A glutamate on the target's last helix, flanked by a tyrosine and a pair of leucines, is the most distinctive residue of this site. The target is an Immunity 53 family protein from Fibrella, possibly just one domain of it, and the binder is a 121-residue nanobody. Every structure and outcome here is computed rather than measured, so effects on binding are best read as a model's plausible guesses.

Target sequence: MNELQSTLQWISDWFKVNCDGDWEHENQIMIQTISNPGWLLTVDLSDTTLENIEREETFDNSETDWYFYTISEKKFTGSGDLSKLPSLLYAFQENALLSQE

Starting nanobody: EVQLVESGGGLVQPGGSLRLSCAASGRTFSSYSMGWFRQAPGKGRELVASIFASTGGIYYPDSVEGRFTISRDNAKRMVYLQMNSLRAEDTAVYYCAAVTLRSTSLNSRYWGQGTQVTVSS

The two are predicted to dock like this:
């Protein structure tokens, strides 16, 4: 299983662990395009072990090589150029894994 | 898959410095994101520095930014935490941690045994 496949499986399992019949009605993972052009990834973190994380990272090398994310107010919000969707997913997973006790 | 051993802890006066080291064993050290955590008595573990394998990005919380520096040497399989301007509230057991993107396990984080840092006059 390649690295991206592993990350997608991890994210699916993470979401599943937080499902309790109610939580998944109000909490989503969303992937969408943005007009830069680029990707936007959001992950709702309320009532998860990650809800109190405060973090951000910015990388801006060029118009076609950039990303930014913040984790605050119980939400991961990340954006990047069209090549960066895997990087945003990796960033979410790495923050989750390094932030859990 | 990876074993971590911390060293460099000890007793130091306020304002002093210590350098913690974390030696890693295992095949794929360069693919691990690394972090330093600390745990004071009666408290949970808190992240004090991290360096991501995917981006090389480095993070510090406000409580230590400007005073602590994380670095890594992939050839020697070492991670370091330089701690300057130490304060009494930095007293804790410090743990090295490693995570990988190549596992689907929700608990794919490896811990060292910890090293005690005591800041006291």
């Amino acid at each position: 299983m390649n690295e991206l496949q592993s990350t997608l499986q991890w994210i699916s399992d993470w979401f599943k662990v937080n499902c309790d019949g109610d939580w998944e009605h109000e909490n989503q993972i969303m992937i969408q395009t943005i007009s830069n052009p680029g990707w936007l990834l959001t992950v709702d973190l309320s009532d998860t072990t990650l809800e109190n994380i405060e973090r951000e990272e910015t990388f801006d090398n060029s118009e076609t090589d950039w990303y930014f994310y913040t984790i605050s107010e119980k939400k991961f919000t990340g954006s990047g150029d069209l090549s960066k969707l895997p990087s945003l997913l990796y960033a979410f997973q790495e923050n989750a894994l390094l932030s859990q006790e | 898959e990876v074993q971590l051993v911390e060293s460099g802890g000890g007793l130091v006066q306020p304002g002093g410095s210590l350098r913690l080291s974390c030696a890693a064993s295992g095949r794929t050290f360069s693919s691990y994101s690394m972090g330093w955590f600390r745990q004071a008595p009666g408290k949970g573990r808190e992240l004090v520095a991290s360096i991501f394998a995917s981006t090389g990005g480095i993070y510090y919380p406000d409580s230590v930014e400007g005073r602590f520096t994380i670095s890594r040497d992939n050839a020697k399989r070492m991670v370091y935490l330089q701690m300057n301007s130490l304060r009494a509230e930095d007293t804790a057991v410090y743990y090295c941690a490693a995570v990988t993107l190549r596992s689907t396990s929700l608990n794919s984080r490896y811990w060292g045994q910890g090293t005690q840092v005591t800041v006291s006059s």

Numbering runs sequentially along each chain and follows no antibody scheme. In the starting model, the binder's CDR1 and CDR2 meet that glutamate, Glu94, and CDR2 extends to the target's strands. CDR3 lies across the target's first and last helices, while framework Phe37 rests on target Leu98. Each mutant is made from the running best, initially the starting design, and compared with it.

## Mutant 1: S54I

S54I, in CDR2, is predicted to be deleterious. The binder's Ser54 sits against target Tyr90 and hydrogen-bonds to target Glu94 through both side chain and backbone. The mutant cannot be placed on the target with confidence. Isoleucine has no hydroxyl and adds branched bulk, which probably suits this spot beside a carboxylate poorly.

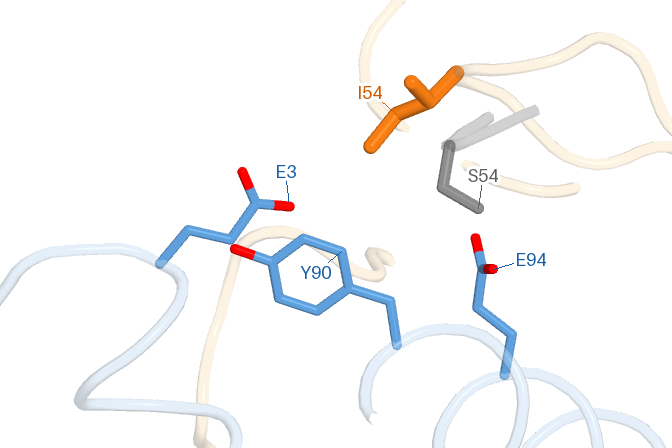
S54I laid onto the earlier design's pose near Glu3, Tyr90 and Glu94, with the old side chain gray, the new one orange and target residues blue. Dashes in these pictures mark polar contacts in a single prediction; the text counts only contacts that most of the models share.

## Mutant 2: S33G, S50T, T55D

Together, S33G in CDR1 and S50T and T55D in CDR2 are predicted to be deleterious. Beforehand, binder Ser33 hydrogen-bonds to target Glu94, Ser50 grazes target Leu98, and Thr55 hydrogen-bonds to target Glu57 while leaning on Tyr67. No reliable pose emerges afterwards. Glycine removes a hydroxyl and aspartate would bring negative charge toward Glu57, but the individual effects cannot be separated.

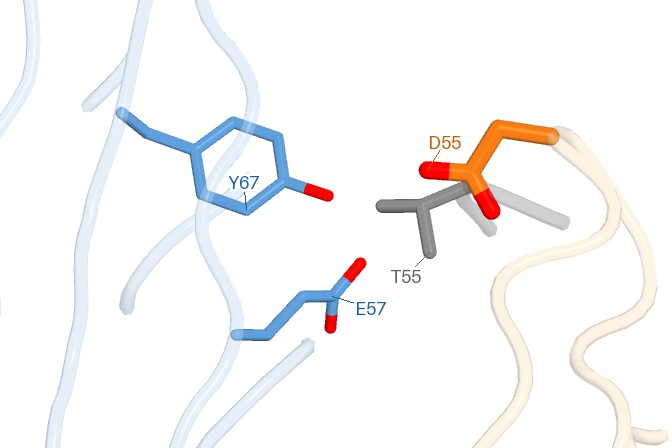
T55D overlaid on the earlier design's pose, with target Glu57 and Tyr67.

## Mutant 3: L106A

The CDR3 replacement L106A is predicted to be deleterious. Binder Leu106 covers Trp10, Asp13, Trp14 and Val17, a mostly hydrophobic patch on the target's first helix. With alanine, the model settles on no clear binding mode, presumably because a methyl group is too short to cover that surface.

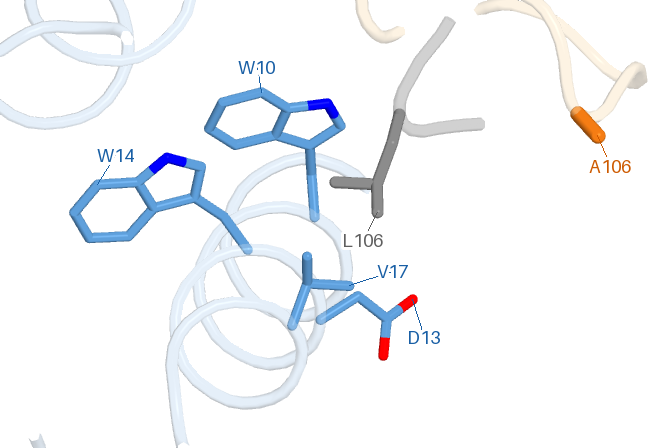
L106A superimposed on the earlier design's pose, beside target Trp10, Asp13, Trp14 and Val17.

## Mutant 4: T104V

A deleterious effect is predicted for T104V in CDR3. Binder Thr104 lies against the target's polar Ser6 and Gln9, whereas the mutant's position is uncertain. Valine has nearly the same shape, so the hydroxyl may matter, although it has no modelled hydrogen bond to the target that would explain the loss.

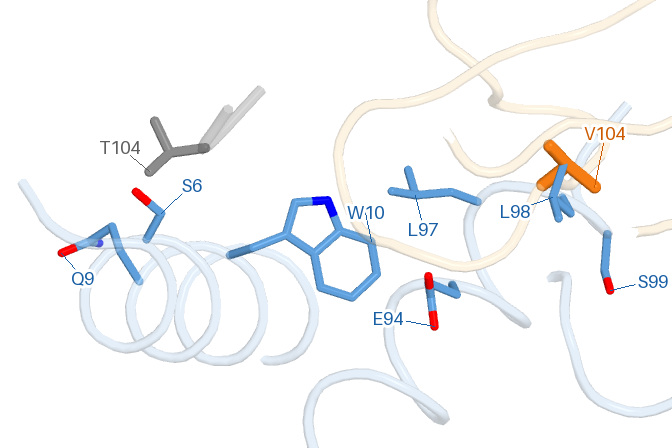
T104V laid onto the earlier design's pose, with target residues including Ser6, Gln9 and Trp10.

## Mutant 5: A53Y

A53Y, in CDR2, is predicted to be strongly beneficial. The binder's Ala53 only brushes target Glu94. Tyrosine reaches target Glu3, lying against it and forming a hydrogen bond, while its backbone bonds to Glu94. The gain plausibly comes from tying the two helices to one binder residue. Elsewhere, binder Arg109 trades its contact with target Gln100 for a bond to the backbone of target Ser99. This mutant becomes the running best.

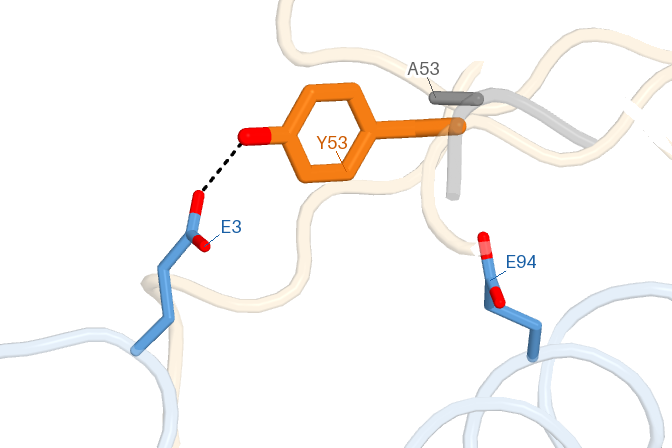
A53Y with target Glu3 and Glu94.

## Mutant 6: S33T

In CDR1, S33T is predicted to be neutral. Like serine, the binder's new threonine touches and hydrogen-bonds to target Glu94, and it also reaches target Leu98. Binder Arg109 shifts from the backbone of target Ser99 to those of Leu98 and Gln100. The extra methyl appears to fit without a clear net gain, and the replacement is not kept here.

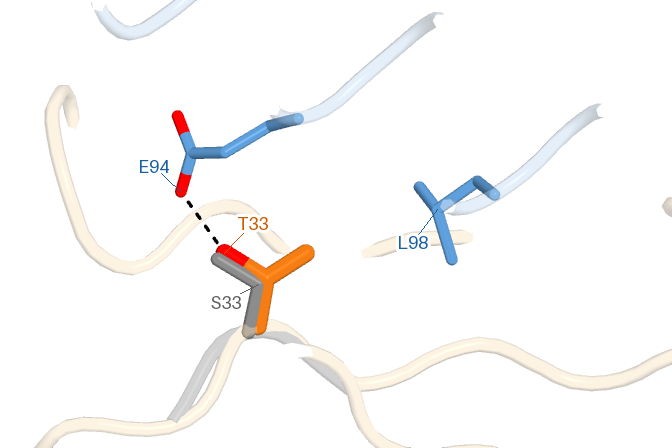
S33T next to target Glu94 and Leu98.

## Mutant 7: Y59E, T104K, R109N

Combining Y59E in CDR2 with T104K and R109N in CDR3 is predicted to be strongly deleterious. In the running best, binder Tyr59 rests on target Arg55, and Thr104 on target Ser6 and Gln9. Binder Arg109 bonds to the backbone of target Leu97 and Ser99 and forms a salt bridge with target Glu101. The mutant has no dependable pose. Asparagine lacks arginine's reach and charge, but losing the aromatic ring or introducing a long lysine could matter as much.

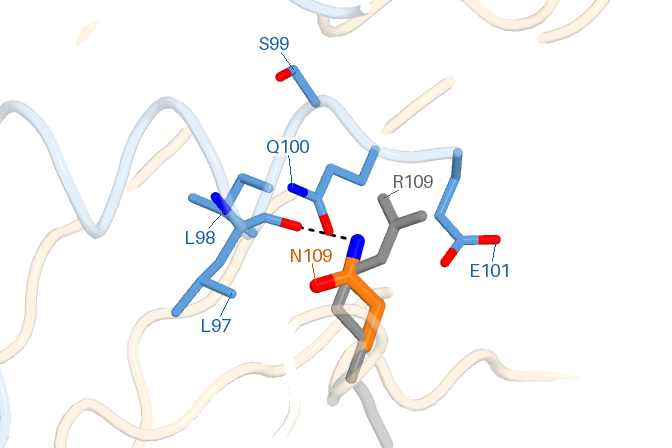
R109N beside the target's Leu97, Leu98, Ser99, Gln100 and Glu101.

## Mutant 8: L101H, S103Y, S105F

The CDR3 replacements L101H, S103Y and S105F are jointly predicted to be strongly deleterious. Binder Leu101 nestles against target Tyr90, Gln93 and Glu94; histidine stays there, hydrogen-bonding to the latter two and touching Glu3. Binder residue 103 remains marginal as either serine or tyrosine. Ser105's backbone bond to target Trp10 disappears, and phenylalanine finds no lasting contact.

Binder Tyr53 also loses target Glu3 and Thr104 loses Ser6, although binder Ser108 gains Leu97. The added rings may displace the loop enough to outweigh the new bonds, but no single replacement can be blamed.

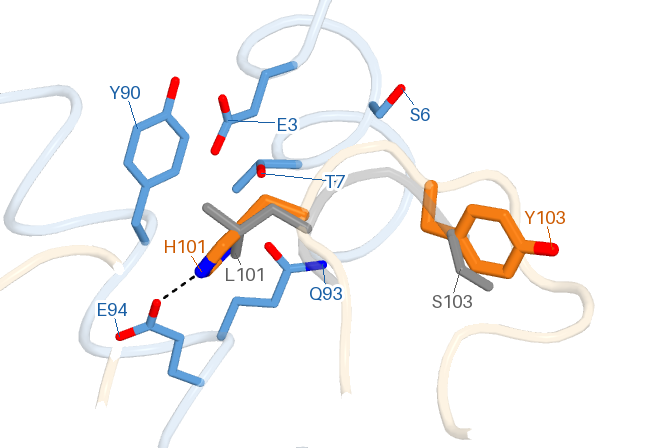
L101H and S103Y among target Glu3, Ser6, Thr7, Tyr90, Gln93 and Glu94.

## Mutant 9: S33T, F52L, R109K

S33T in CDR1, F52L in CDR2 and R109K in CDR3 are predicted to be strongly beneficial as a set. Binder Thr33 again keeps the bond to target Glu94 and adds Leu98. Binder Phe52 lies over target Glu94, Asn95 and Leu98, while the smaller leucine sits against Ala91 and Glu94. Binder Lys109 gives up arginine's salt bridge to target Glu101 and its backbone partners, instead touching Leu98 and bonding to the backbone of Leu98 and Gln100. Binder Arg102 loses contact with target Glu3.

S33T was neutral alone, so the gain probably involves the other replacements or their interplay, perhaps through a better fit around target Leu98. All three are carried into the new running best.

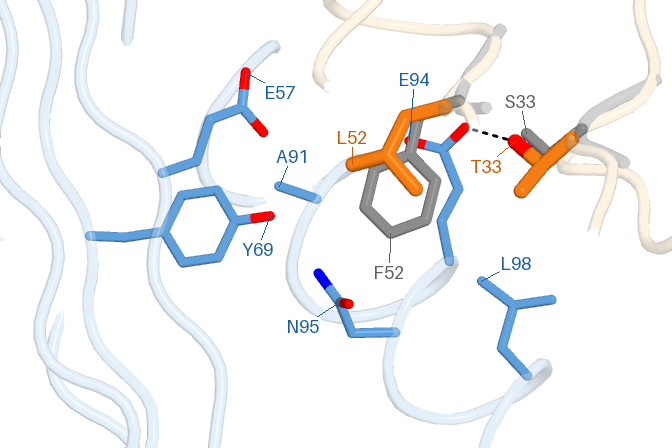
F52L and S33T with target residues including Ala91, Glu94, Asn95 and Leu98.

## Mutant 10: L106I

The prediction for L106I in CDR3 is neutral. Isoleucine retains binder Leu106's contacts with target Trp10, Asp13 and Val17, but not Trp14. Binder Thr104 slips off target Ser6 and Gln9, and binder Leu101 gains a backbone bond to Gln93. Given the alanine result, hydrophobic bulk seems more important here than exact branching. The running best keeps leucine.

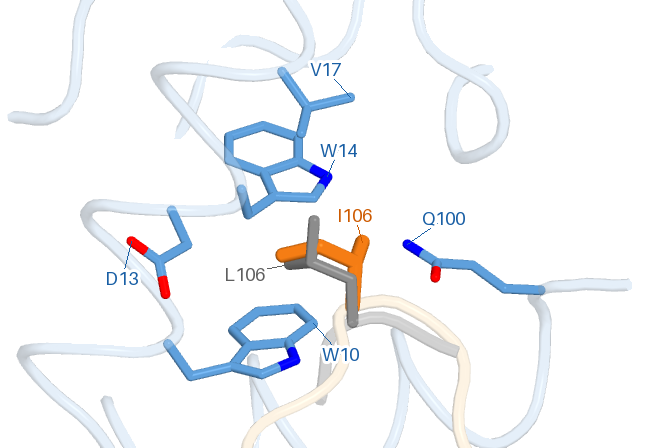
L106I with target Trp10, Asp13, Trp14, Val17 and Gln100.

## Mutant 11: T55P

T55P, in CDR2, is predicted to be strongly deleterious. Binder Thr55 bonds to target Glu57 and touches Tyr67, and the proline mutant cannot be docked convincingly. Proline has neither a hydroxyl nor a backbone NH, and it restricts the loop's shape, so it could disturb both this bond and the neighboring contacts.

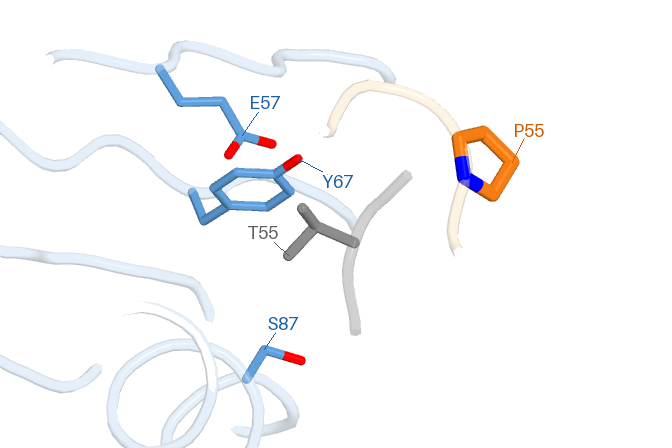
T55P overlaid on the earlier design's pose, near target Glu57, Tyr67 and Ser87.

## Mutant 12: T33N

A strongly deleterious outcome is predicted for T33N in CDR1. Binder Thr33 bonds to target Glu94 and fits against Leu98; with asparagine, the pose becomes uncertain. An amide can also donate hydrogen bonds, but it is larger and differently oriented. Since serine and threonine perform alike, the position appears to want a compact hydroxyl.

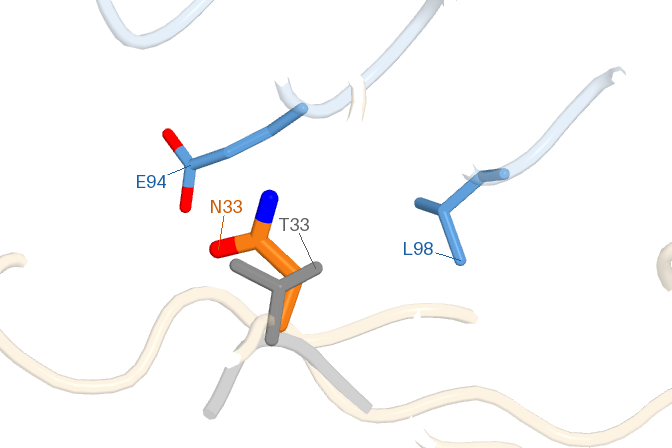
T33N superimposed on the earlier design's pose, with target Glu94 and Leu98.

## Mutant 13: Y53I, Y59R, V99F

Y53I and Y59R in CDR2, along with V99F in CDR3, are predicted to be strongly deleterious. Beforehand, binder Tyr53 links target Glu3 and Glu94, Tyr59 lies on target Arg55, and Val99 meets target Leu97 and Leu98. The mutant yields no trustworthy complex. Isoleucine cannot make tyrosine's side-chain bond, arginine would face another positive charge, and phenylalanine may crowd the leucines. Any of these could contribute.

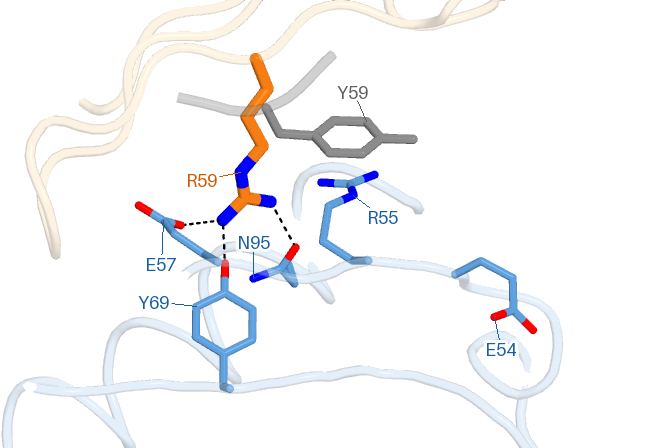
Y59R with target residues including Glu54, Arg55 and Glu57.

## Mutant 14: L101I

In CDR3, L101I is predicted to be beneficial. Isoleucine preserves the binder leucine's contacts with target Tyr90, Gln93 and Glu94, as well as its backbone bond to Ser6. It also reaches target Glu3, which binder Arg102 now touches again. Branching closer to the backbone may seat the loop better between the helices. The mutant takes over as the running best.

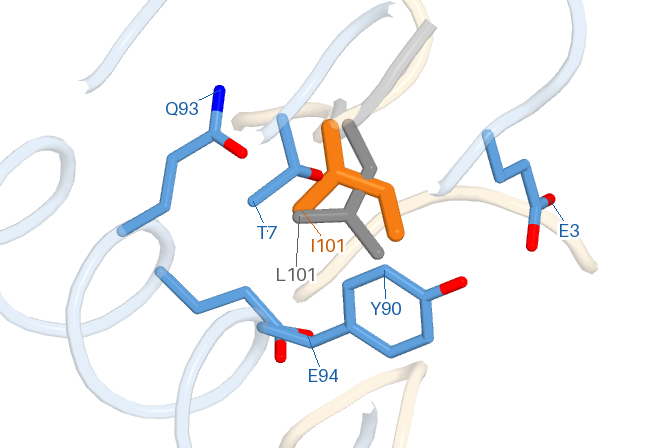
L101I among target Glu3, Thr7, Tyr90, Gln93 and Glu94.

## Mutant 15: V99M

The CDR3 replacement V99M is predicted to be strongly deleterious. Binder Val99 fits against target Leu97 and Leu98, but the methionine mutant finds no well-defined pose. Both side chains are hydrophobic, which suggests that methionine's length and flexibility are the problem.

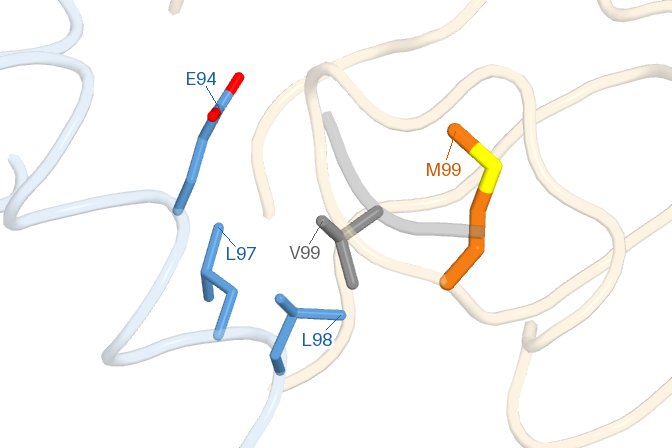
V99M laid onto the earlier design's pose, beside target Glu94, Leu97 and Leu98.

## Mutant 16: V99T

For V99T, at the same CDR3 position, the prediction is strongly deleterious. The binder's threonine touches target Leu97 and Leu98 just as valine does, so the contacts alone do not explain the result. A likely cost is placing a hydroxyl against nonpolar side chains. Read alongside methionine, this suggests a need for both compact shape and hydrophobicity.

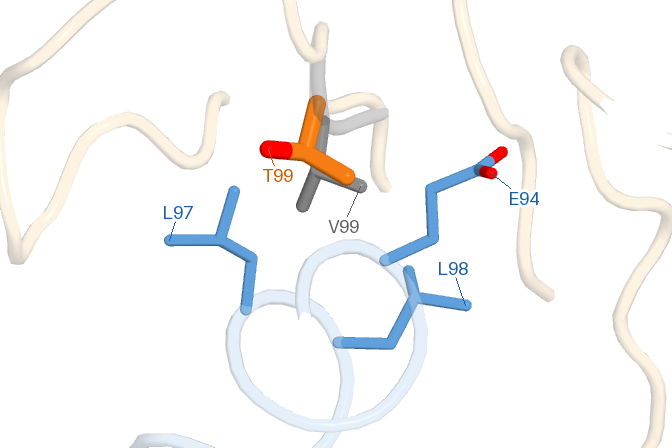
V99T with target Glu94, Leu97 and Leu98.

## Mutant 17: S50R, Y59R, S105T

S50R and Y59R in CDR2, with S105T in CDR3, are predicted to be strongly deleterious in combination. In the running best, binder Ser50 skims target Leu98, Tyr59 rests on target Arg55 and bonds to the backbone of Glu54, and Ser105 bonds through its backbone to target Trp10. The mutant's placement is unresolved. Crowding near Leu98 or repulsion from Arg55 is plausible, but none of these replacements is tested alone.

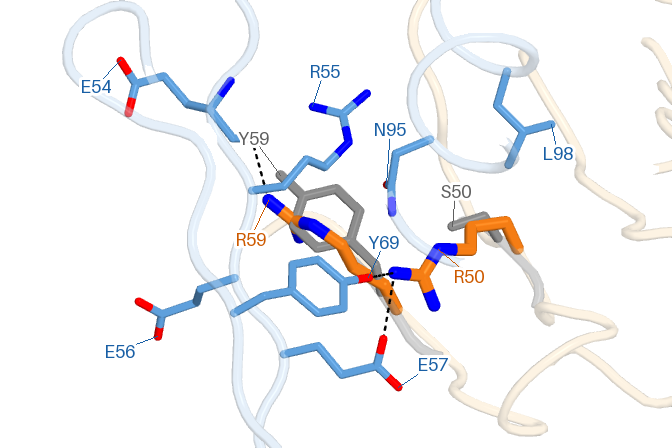
Y59R and S50R with target residues including Glu54, Arg55, Glu57 and Leu98.

## The resulting design

The overall best is mutant 14, which carries S33T, F52L, A53Y, L101I and R109K. It is predicted to be a large improvement on the start, and its interface is modelled with confidence.

Final sequence: EVQLVESGGGLVQPGGSLRLSCAASGRTFSSYTMGWFRQAPGKGRELVASILYSTGGIYYPDSVEGRFTISRDNAKRMVYLQMNSLRAEDTAVYYCAAVTIRSTSLNSKYWGQGTQVTVSS

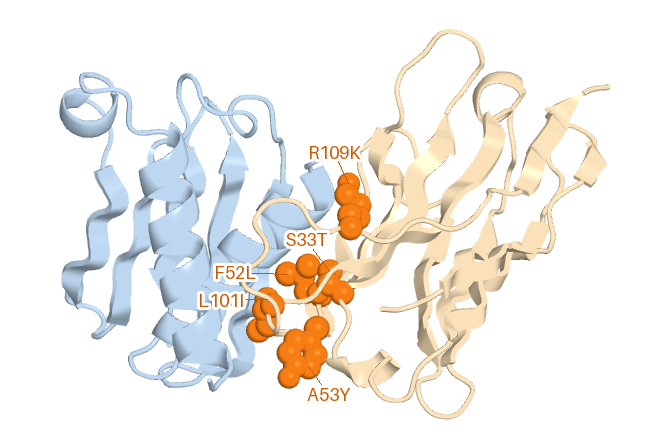
The whole final complex, with the target pale blue, the binder pale orange and side chains that differ from the start as orange spheres.

## What the predictions favor

Around target Glu94, the predictions favor compact hydroxyl side chains on the binder: serine or threonine at 33 and serine at 54. Binder Thr55 offers similar chemistry to target Glu57. Target Glu3 is best served by tyrosine at binder position 53, with Arg102 adding a salt bridge in the final model.

The hydrophobic contacts call for well-matched sizes. The favored binder residues are valine at 99 against target Leu97 and Leu98, isoleucine at 101 beside Tyr90, and leucine or isoleucine at 106 over Trp10. Binder Leu52 and Lys109 belong to the best design but are supported only in combination. At the edges, the predictions favor retaining binder Tyr59, Thr104 and Ser105, although the evidence for 59 and 105 also comes only from combined replacements.

The changes to avoid in the binder are asparagine at 33, isoleucine at 54, proline at 55, a longer or polar residue at 99, valine at 104 and alanine at 106. More tentatively, the predictions also disfavor placing like charges opposite target Arg55 or Glu57, and adding several rings to CDR3 at once.